Reshaping a nanobody against excinuclease ABC subunit A

The target was bacterial excinuclease ABC subunit A, possibly just one domain of it, and the binder was a 119-residue nanobody. Every structure and outcome here was predicted by computer, and none has been tested in the lab.

Target sequence: MTLLTYVVTIPMIESFKCADTEALHEGKRIARFVNIERVALRKLRQLEIAVRLEDLRIPPQNRLELLKGRRRGQYSIRINDQWRLCFVWKDGAAFDIEIVDYHS

Starting nanobody: QVQLVESGGGLVQAGGSLRLSCAASGSISNIRFMGWYRQAPGKQRELVATIFKDGSTHYADSVKGRFTISRDNAKNTVYLQMNSLKPEDTAVYYCRHGIRLGGTFYKYWGQGTQVTVSS

Predicted starting complex, target first:
Amino acid sequence: MTLLTYVVTIPMIESFKCADTEALHEGKRIARFVNIERVALRKLRQLEIAVRLEDLRIPPQNRLELLKGRRRGQYSIRINDQWRLCFVWKDGAAFDIEIVDYHS
Amino acid sequence: QVQLVESGGGLVQAGGSLRLSCAASGSISNIRFMGWYRQAPGKQRELVATIFKDGSTHYADSVKGRFTISRDNAKNTVYLQMNSLKPEDTAVYYCRHGIRLGGTFYKYWGQGTQVTVSS
């Protein structure tokens, strides 16, 4: 038995920037996200399963974007006209994941 | 720790079928997704199919209608039924599990199983 041939003991880890986004991802109802809950969870699933940043360009409505200004170094995908899912992409994983209100 | 072992790969003629299996062992709890990815020589690894905790599925456009992902939760096993195989399906197929434990989301890879489709 080669029970000990597990070469990858360091899993790929996602991290969350905001507690509300993390709680939503865990299945909790979050008041400020109630109207976007279904779409936001679908987009979080897309982050979960992606292996390349290019995977997130599909569907095109994601409008994958490298952000500027104070969010320099982050990417976003669109939830709707008001909300985006922002994250850092590094080493095949998403970090600092946050649902962000862009209407203000 | 989680270990993933794929099986069921092999050589098959175009138009044929194969069924891949991936058994998971170790600390198996709170699986958020199980999936299949593939990598052909000289190409990047790509998503093939995913089954989520709630039973919903996602397929790459190139395999829709031909491939079916399923699972047996009692055996911690995910399957990929591949029908109407084409030479372009030739690749190493990798199993992947996503598991959430506390505030941390872990993703594991299997070792891969070769699928070769001859014309």
């Amino acid at each position: 038995m080669t029970l000990l041939t597990y070469v990858v003991t360091i899993p790929m880890i996602e991290s969350f920037k905001c507690a509300d986004t993390e709680a939503l991802h865990e299945g909790k109802r979050i008041a400020r996200f109630v109207n976007i809950e279904r779409v936001a969870l679908r987009k979080l699933r897309q982050l979960e399963i992606a292996v390349r940043l290019e995977d997130l360009r599909i569907p095109p409505q994601n409008r994958l974007e490298l952000l500027k200004g104070r969010r320099r170094g982050q990417y976003s995908i669109r939830i709707n006209d008001q909300w985006r899912l922002c994250f850092v992409w590094k080493d095949g994983a998403a970090f600092d994941i946050e649902i962000v209100d862009y209407h203000s | 720790q989680v270990q993933l072992v794929e099986s069921g790969g092999g050589l098959v003629q175009a138009g044929g079928s194969l069924r891949l299996s991936c058994a998971a062992s170790g600390s198996i709890s709170n699986i958020r997704f199980m999936g299949w990815y593939r990598q052909a020589p000289g190409k990047q690894r790509e998503l093939v199919a995913t089954i989520f905790k709630d039973g919903s599925t996602h397929y790459a456009d190139s395999v829709k209608g031909r491939f079916t992902i399923s699972r047996d939760n009692a055996k911690n096993t995910v399957y990929l039924q591949m029908n109407s195989l084409k030479p372009e399906d030739t690749a190493v197929y990798y199993c992947r599990h996503g598991i959430r434990l506390g505030g941390t989301f872990y993703k594991y890879w299997g070792q891969g199983t070769q699928v070769t489709v001859s014309s």

Residues are numbered sequentially along each chain, without an antibody numbering scheme.

In the starting model, the nanobody gathered Phe33 from CDR1, Leu47 from the framework, and Thr50, Phe52 and His58 from CDR2 around Ile49, a helical residue of the target. Next door, its Asp54 and Ser56 met target Arg45, and its Arg32 paired with target Glu48. CDR3 ran along the target from Pro11 to Glu14 and reached Glu22, His25 and Glu26, while framework Tyr37 and Trp109 leaned on target Val51.

A script chose the replacements. Each mutant was built on the best design so far, called the template, and compared with it.

Mutant 1. G103S left the nanobody no more or less sticky toward the target in the prediction. Gly103, in CDR3, only grazed target Glu22, and serine did the same. A small polar side chain apparently had little to offer or disturb at this edge, and the template stayed as it was.

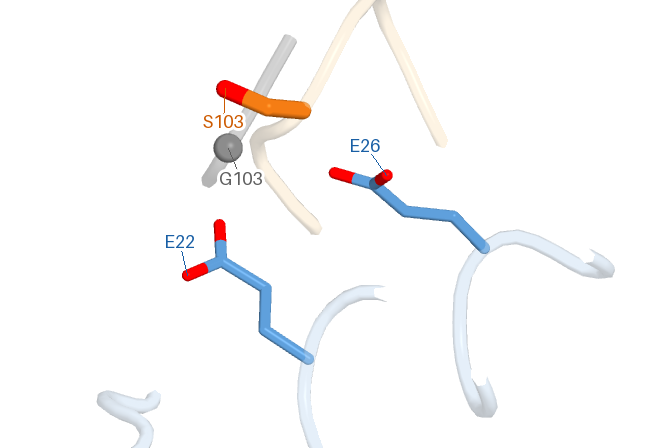
G103S near target Glu22 and Glu26, with the old side chain in gray, the new one in orange and the target's residues in blue. Only one of the repeated predictions is pictured each time, with dashes for its possible hydrogen bonds; the text goes by what most predictions agree on, which may be fewer bonds.

Mutant 2. Carrying F33M+K107Y, the modelled complex appeared less stable than the template's. Phe33 had rested against target Glu48 and Ile49. Lys107, in CDR3, had made a salt bridge to target Glu14 and hydrogen bonds to the backbones of Met12 and Glu48. The mutant had no reliable placement, so its contacts could not be read, and the loss could not be assigned to either replacement. Both were dropped.

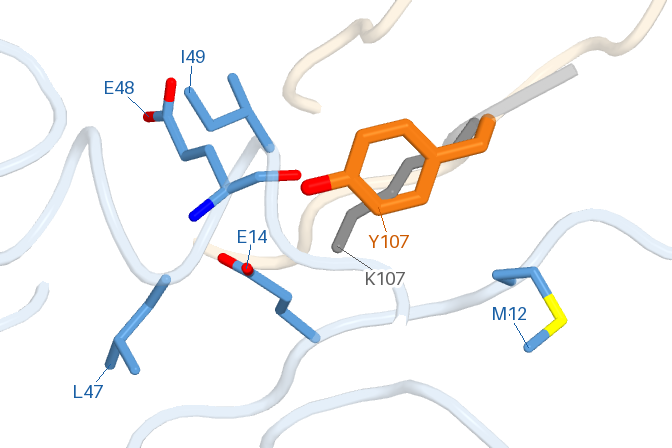
K107Y, with the mutant laid onto the template's pose, near target Met12, Glu14, Glu48 and Ile49.

Mutant 3. With F33V+T104I, the nanobody was predicted to bind far more loosely, and the pair was discarded. Valine has much less reach than the ring that had covered target Glu48 and Ile49, while isoleucine added bulk and removed a hydroxyl where CDR3 touched target Ile13. Either might have mattered, but no dependable pose emerged to tell them apart.

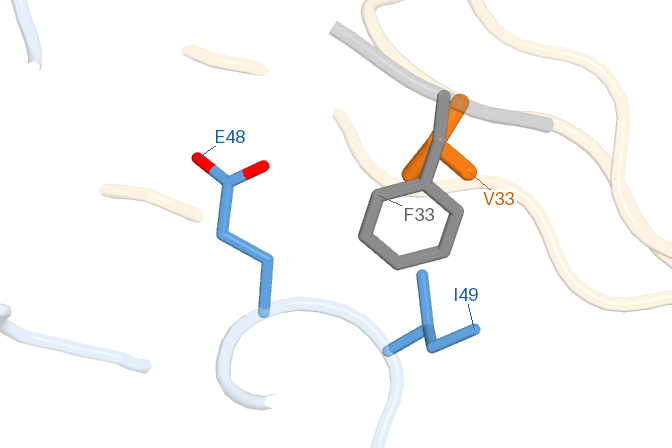
F33V beside target Glu48 and Ile49.

Mutant 4. The computed interaction of the F52I+G103F mutant lost a great deal of strength. Phe52 had lain against target Arg45 and Ile49, where a flat ring suits both the face of an arginine and a hydrophobic neighbor. Isoleucine may have fitted less well, or a large ring at 103 may have crowded a spot that had accepted serine. The pose was too uncertain to decide, and neither replacement was kept.

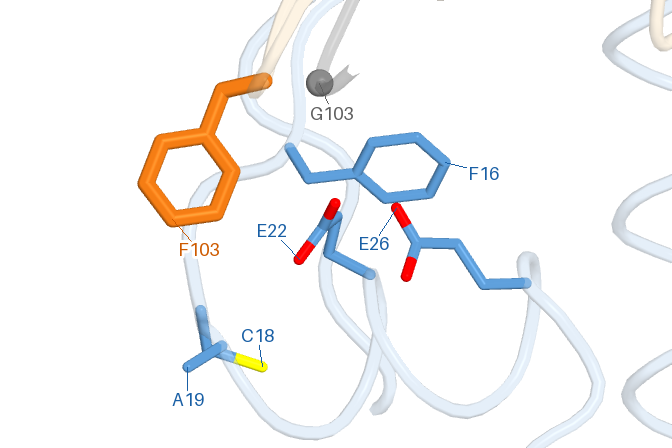
G103F near target Phe16, Cys18, Ala19, Glu22 and Glu26.

Mutant 5. For Y106F, predicted affinity came out flat. This CDR3 residue sat against target Pro11 whether it was tyrosine or phenylalanine, which suggests that the hydroxyl contributed little. The template kept its tyrosine.

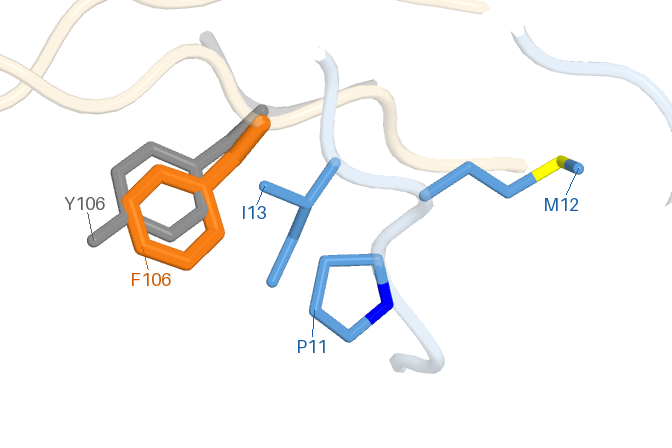
Y106F alongside target Pro11, Met12 and Ile13.

Mutant 6. The Y106I mutant was predicted to be about as good a binder as the template. Isoleucine still met target Pro11, although binder Lys107 lost its backbone hydrogen bond to Met12 and binder Tyr108 came off Pro11. Position 106 therefore seemed to need no aromatic ring, and those neighboring contacts looked dispensable. The template did not change.

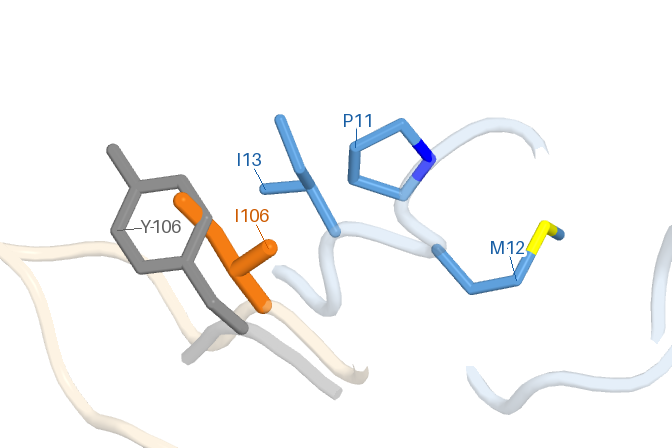
Y106I alongside target Pro11, Met12 and Ile13.

Mutant 7. D54S+T104S made the nanobody less sticky in the model. Asp54 had formed a salt bridge with target Arg45, and Thr104 had touched target Ile13. The serines removed a negative charge from the first site and a methyl group from the second. With no trustworthy pose and both changed together, the cause remained open, and the pair was set aside.

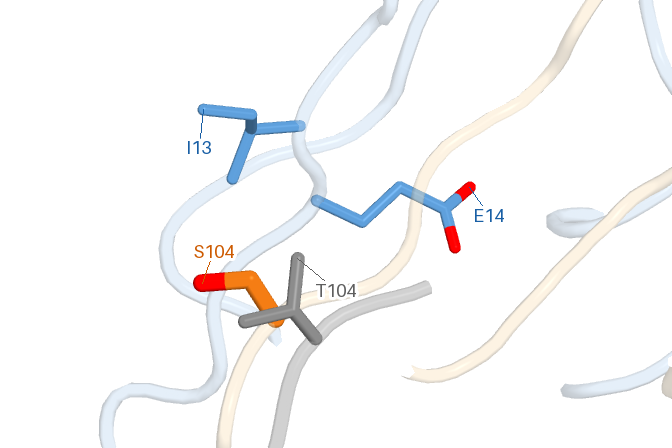
T104S next to target Ile13 and Glu14.

Mutant 8. With D54I, the predicted complex looked about as stable as the template's. Isoleucine lay against target Arg45 in place of the salt bridge. Binder Ser56 lost its hydrogen bond to that arginine, while binder Arg96 gained one to the backbone of target Ile49. The charge at 54 thus seemed replaceable, perhaps because the new contacts made up for it. Asp54 stayed in the template.

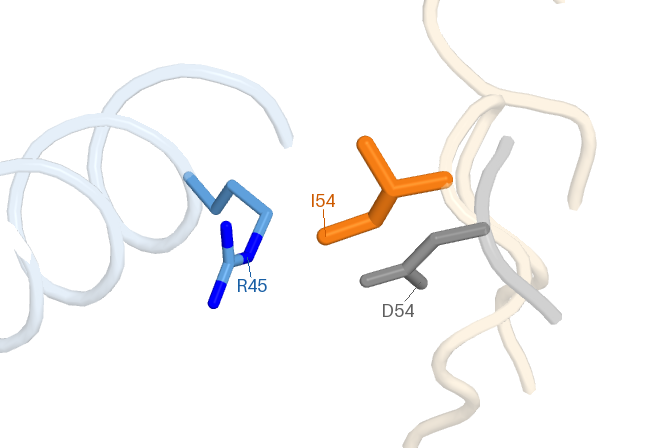
D54I beside target Arg45.

Mutant 9. The G102D nanobody was expected to bind much like the template. Gly102, in CDR3, had only brushed target Glu26, and the aspartate made no lasting contact with the target. It probably stayed too far from that glutamate for the like charges to matter. It was not carried forward.

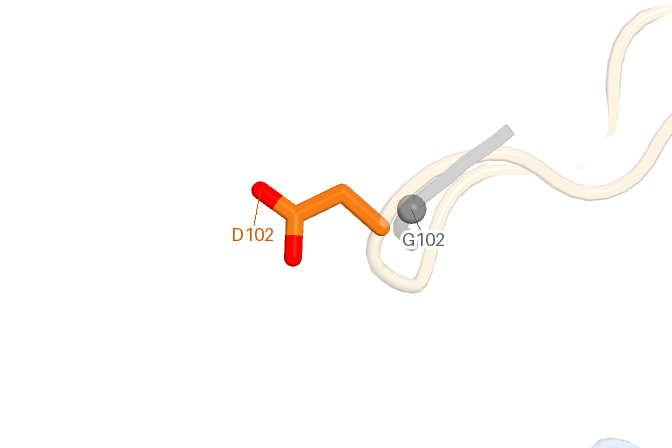
G102D, with no target residue close enough to be drawn.

Mutant 10. S56R sharply weakened the computed interaction and was discarded. Ser56 had hydrogen-bonded to target Arg45, and the mutant found no convincing way to sit. The likely trouble was a long, positively charged side chain brought up against another arginine.

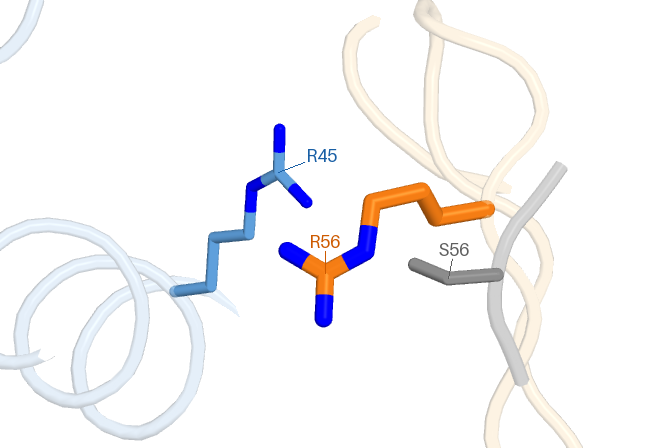
S56R beside target Arg45.

Mutant 11. For T50F, predicted affinity went steeply down. Thr50 was one of the residues closely surrounding target Ile49. A phenyl ring might seem a natural partner for isoleucine, but there was probably no room for one in that cluster. No reliable pose was available to confirm this, and threonine stayed.

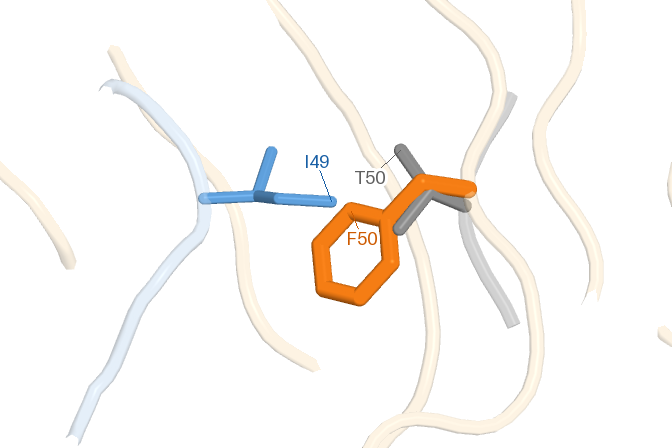
T50F beside target Ile49.

Mutant 12. The F105K mutant was predicted to be a far worse binder than the template. Phe105, in CDR3, had rested against target Glu14 and Glu48, so a lysine could in principle have found acidic partners. Yet the model could not place the mutant with any certainty. The ring's broad packing surface was probably worth more than a flexible positive charge, and it was retained.

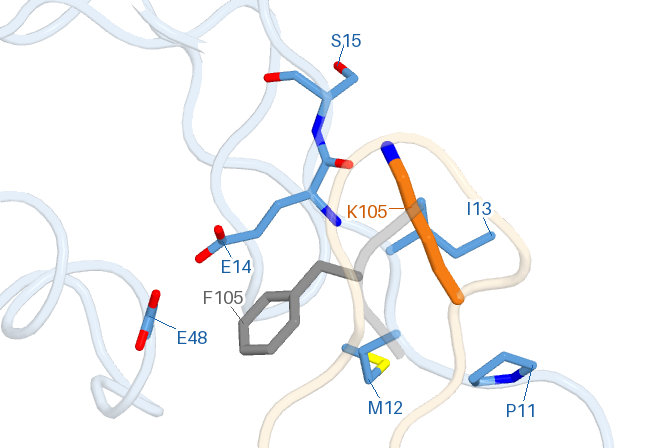
F105K, with the mutant laid onto the template's pose, near target Pro11 through Ser15 and Glu48.

Mutant 13. H58F+Y108H made the nanobody stickier in the prediction. Binder His58 had touched only target Ile49, whereas Phe58 also reached target Gln46 and Ile58. In CDR3, Tyr108 had rested on target Pro11, while His108 merely skimmed Thr9. Binder Arg32 and Arg100 also lost some of their hold on target His25. Wider hydrophobic packing at 58 is a plausible source of the gain, but neither replacement was tried alone. Both went into the new template.

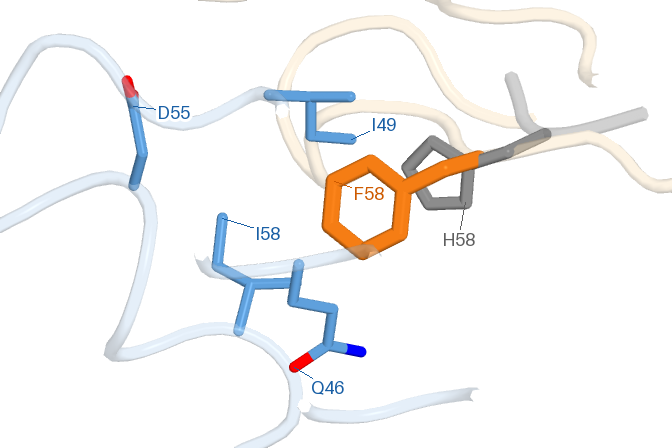
H58F among target Gln46, Ile49, Asp55 and Ile58.

Mutant 14. Carrying F33M, the modelled complex appeared less stable than the new template's. Methionine kept the contact with target Glu48 but lost the one with Ile49. Gains elsewhere did not make up the difference: binder Leu4 met target Val7, Arg32 packed against target His25, and Gln44 hydrogen-bonded to target Arg52. Together with the earlier pairs containing methionine or valine here, this suggested that the ring was needed to cover Ile49. Phe33 stayed.

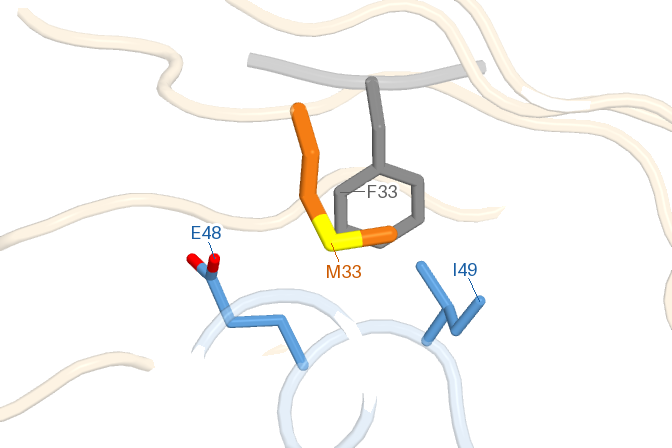
F33M beside target Glu48 and Ile49.

Mutant 15. With R32V+F52K, the nanobody was predicted to bind much more loosely. Arg32 had made a salt bridge with target Glu48 and a hydrogen bond to His25, and a valine side chain can make neither. Lysine at 52 swapped the ring on target Arg45 and Ile49 for a positive charge, an unpromising neighbor for both. The pose was unreliable and the two effects could not be separated, so the template was unchanged.

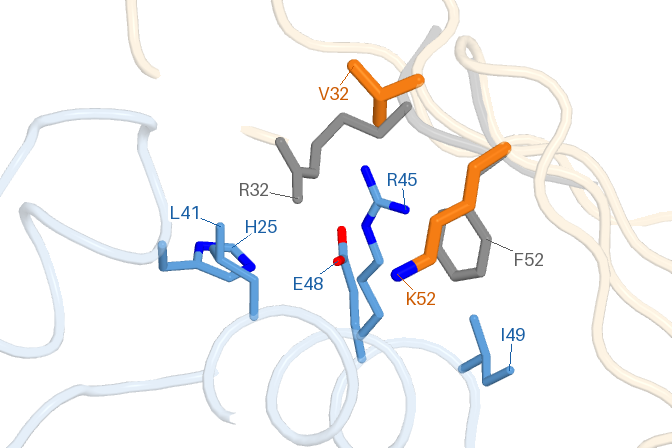
R32V+F52K, with the mutant laid onto the template's pose, near target His25, Leu41, Arg45, Glu48 and Ile49.

Mutant 16. The computed interaction of the T50D mutant fell far below the template's, and no credible pose was found. Aspartate is close to threonine in size, but burying its charge against target Ile49 would probably be costly. Given the result with phenylalanine, this position appeared to need something both small and uncharged. Thr50 was kept.

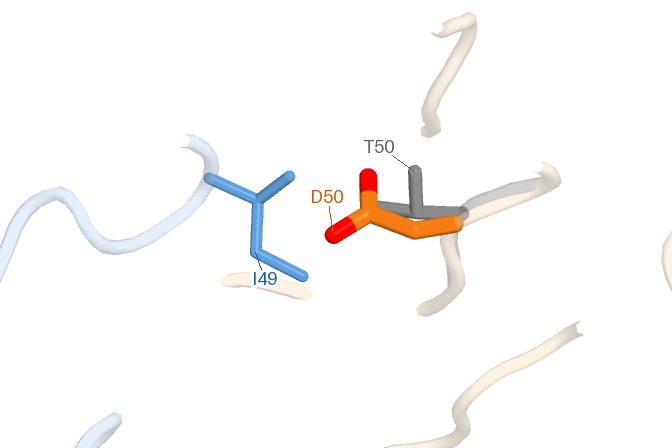
T50D beside target Ile49.

Mutant 17. For K107D, predicted affinity went up. The lysine's salt bridge to target Glu14 and hydrogen bond to the Glu48 backbone disappeared, and the aspartate settled against target Met12. Binder Arg96 gained a hydrogen bond to the backbone of target Ile49, and Arg100 regained one to His25, though Arg32 moved close to the like-charged target Arg45. The contacts do not clearly explain the gain, but the shorter side chain may have let CDR3 seat itself better. This mutant became the template.

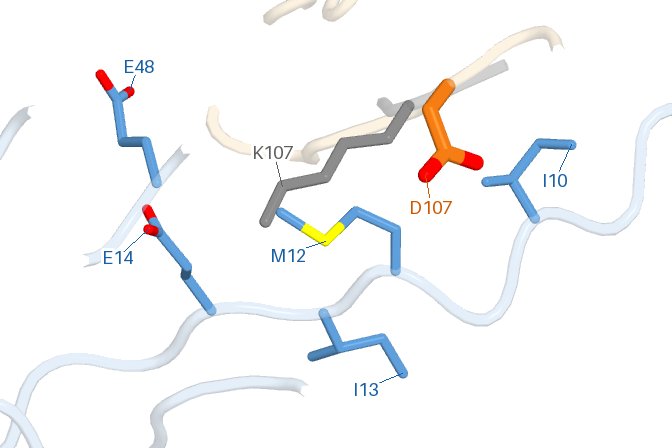
K107D near target Ile10, Met12, Ile13, Glu14 and Glu48.

Mutant 18. The S56D mutant was predicted to be a better binder than the template. Where serine had offered a hydrogen bond to target Arg45, aspartate formed salt bridges with both Arg42 and Arg45. The backbone of binder Thr57 also bonded to Arg42, and Phe58 spread onto both arginines, while Arg100 let go of target His25. A negative charge seemed to suit this basic patch, consistent with the large loss when arginine occupied the same position. The replacement was kept.

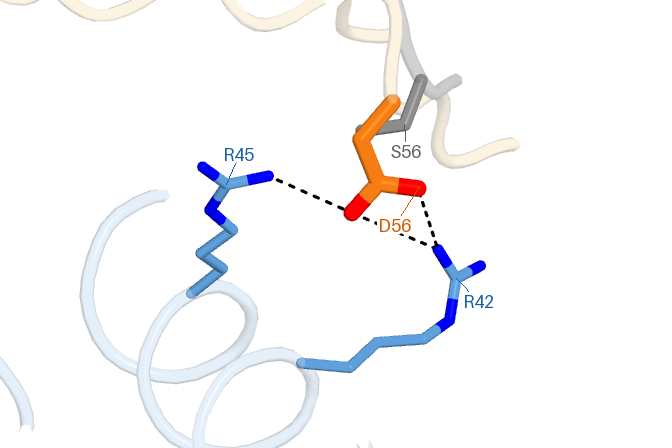
S56D facing target Arg42 and Arg45.

That made the best design overall S56D+H58F+K107D+Y108H. It was predicted to bind far better than the starting nanobody, and its interface was modelled with confidence.

Final nanobody: QVQLVESGGGLVQAGGSLRLSCAASGSISNIRFMGWYRQAPGKQRELVATIFKDGDTFYADSVKGRFTISRDNAKNTVYLQMNSLKPEDTAVYYCRHGIRLGGTFYDHWGQGTQVTVSS

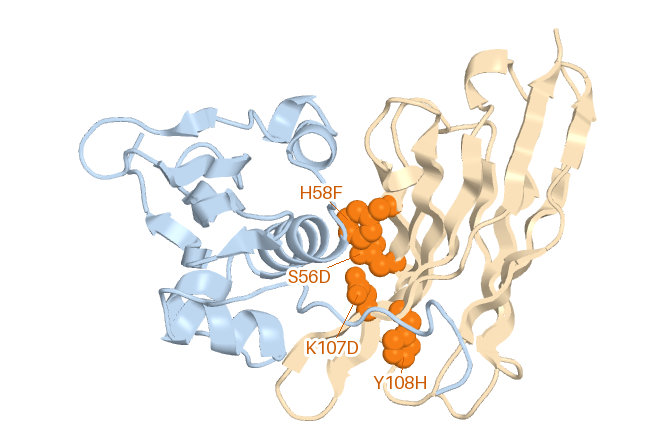
The whole final complex, with the target in pale blue, the nanobody in pale orange and the side chains that differ from the start as orange spheres.

The predictions favor a binder that encloses target Ile49 in closely fitted, uncharged side chains. Here that meant phenylalanine at 33 and a small threonine at 50, along with Leu47, Phe52 and Phe58. The case for the last two rings is less direct, since those positions changed only in paired replacements. Tyr37 and Trp109 extended this surface to target Val51, and Arg32 paired with target Glu48.

Facing target Arg42 and Arg45, the predictions favor a negative charge at binder position 56, while 54 accepted either aspartate or isoleucine. In CDR3, they favor keeping the ring at 105, which ended up against target Met12, His25 and Glu48, and having aspartate rather than lysine at 107. Position 106 accepted other hydrophobic side chains, and 102 and 103 each tolerated a small polar one, all without gain.

The changes to avoid, on these predictions, are bulk or a negative charge at 50, a positive charge at 56, and giving up the rings at 33 or 105.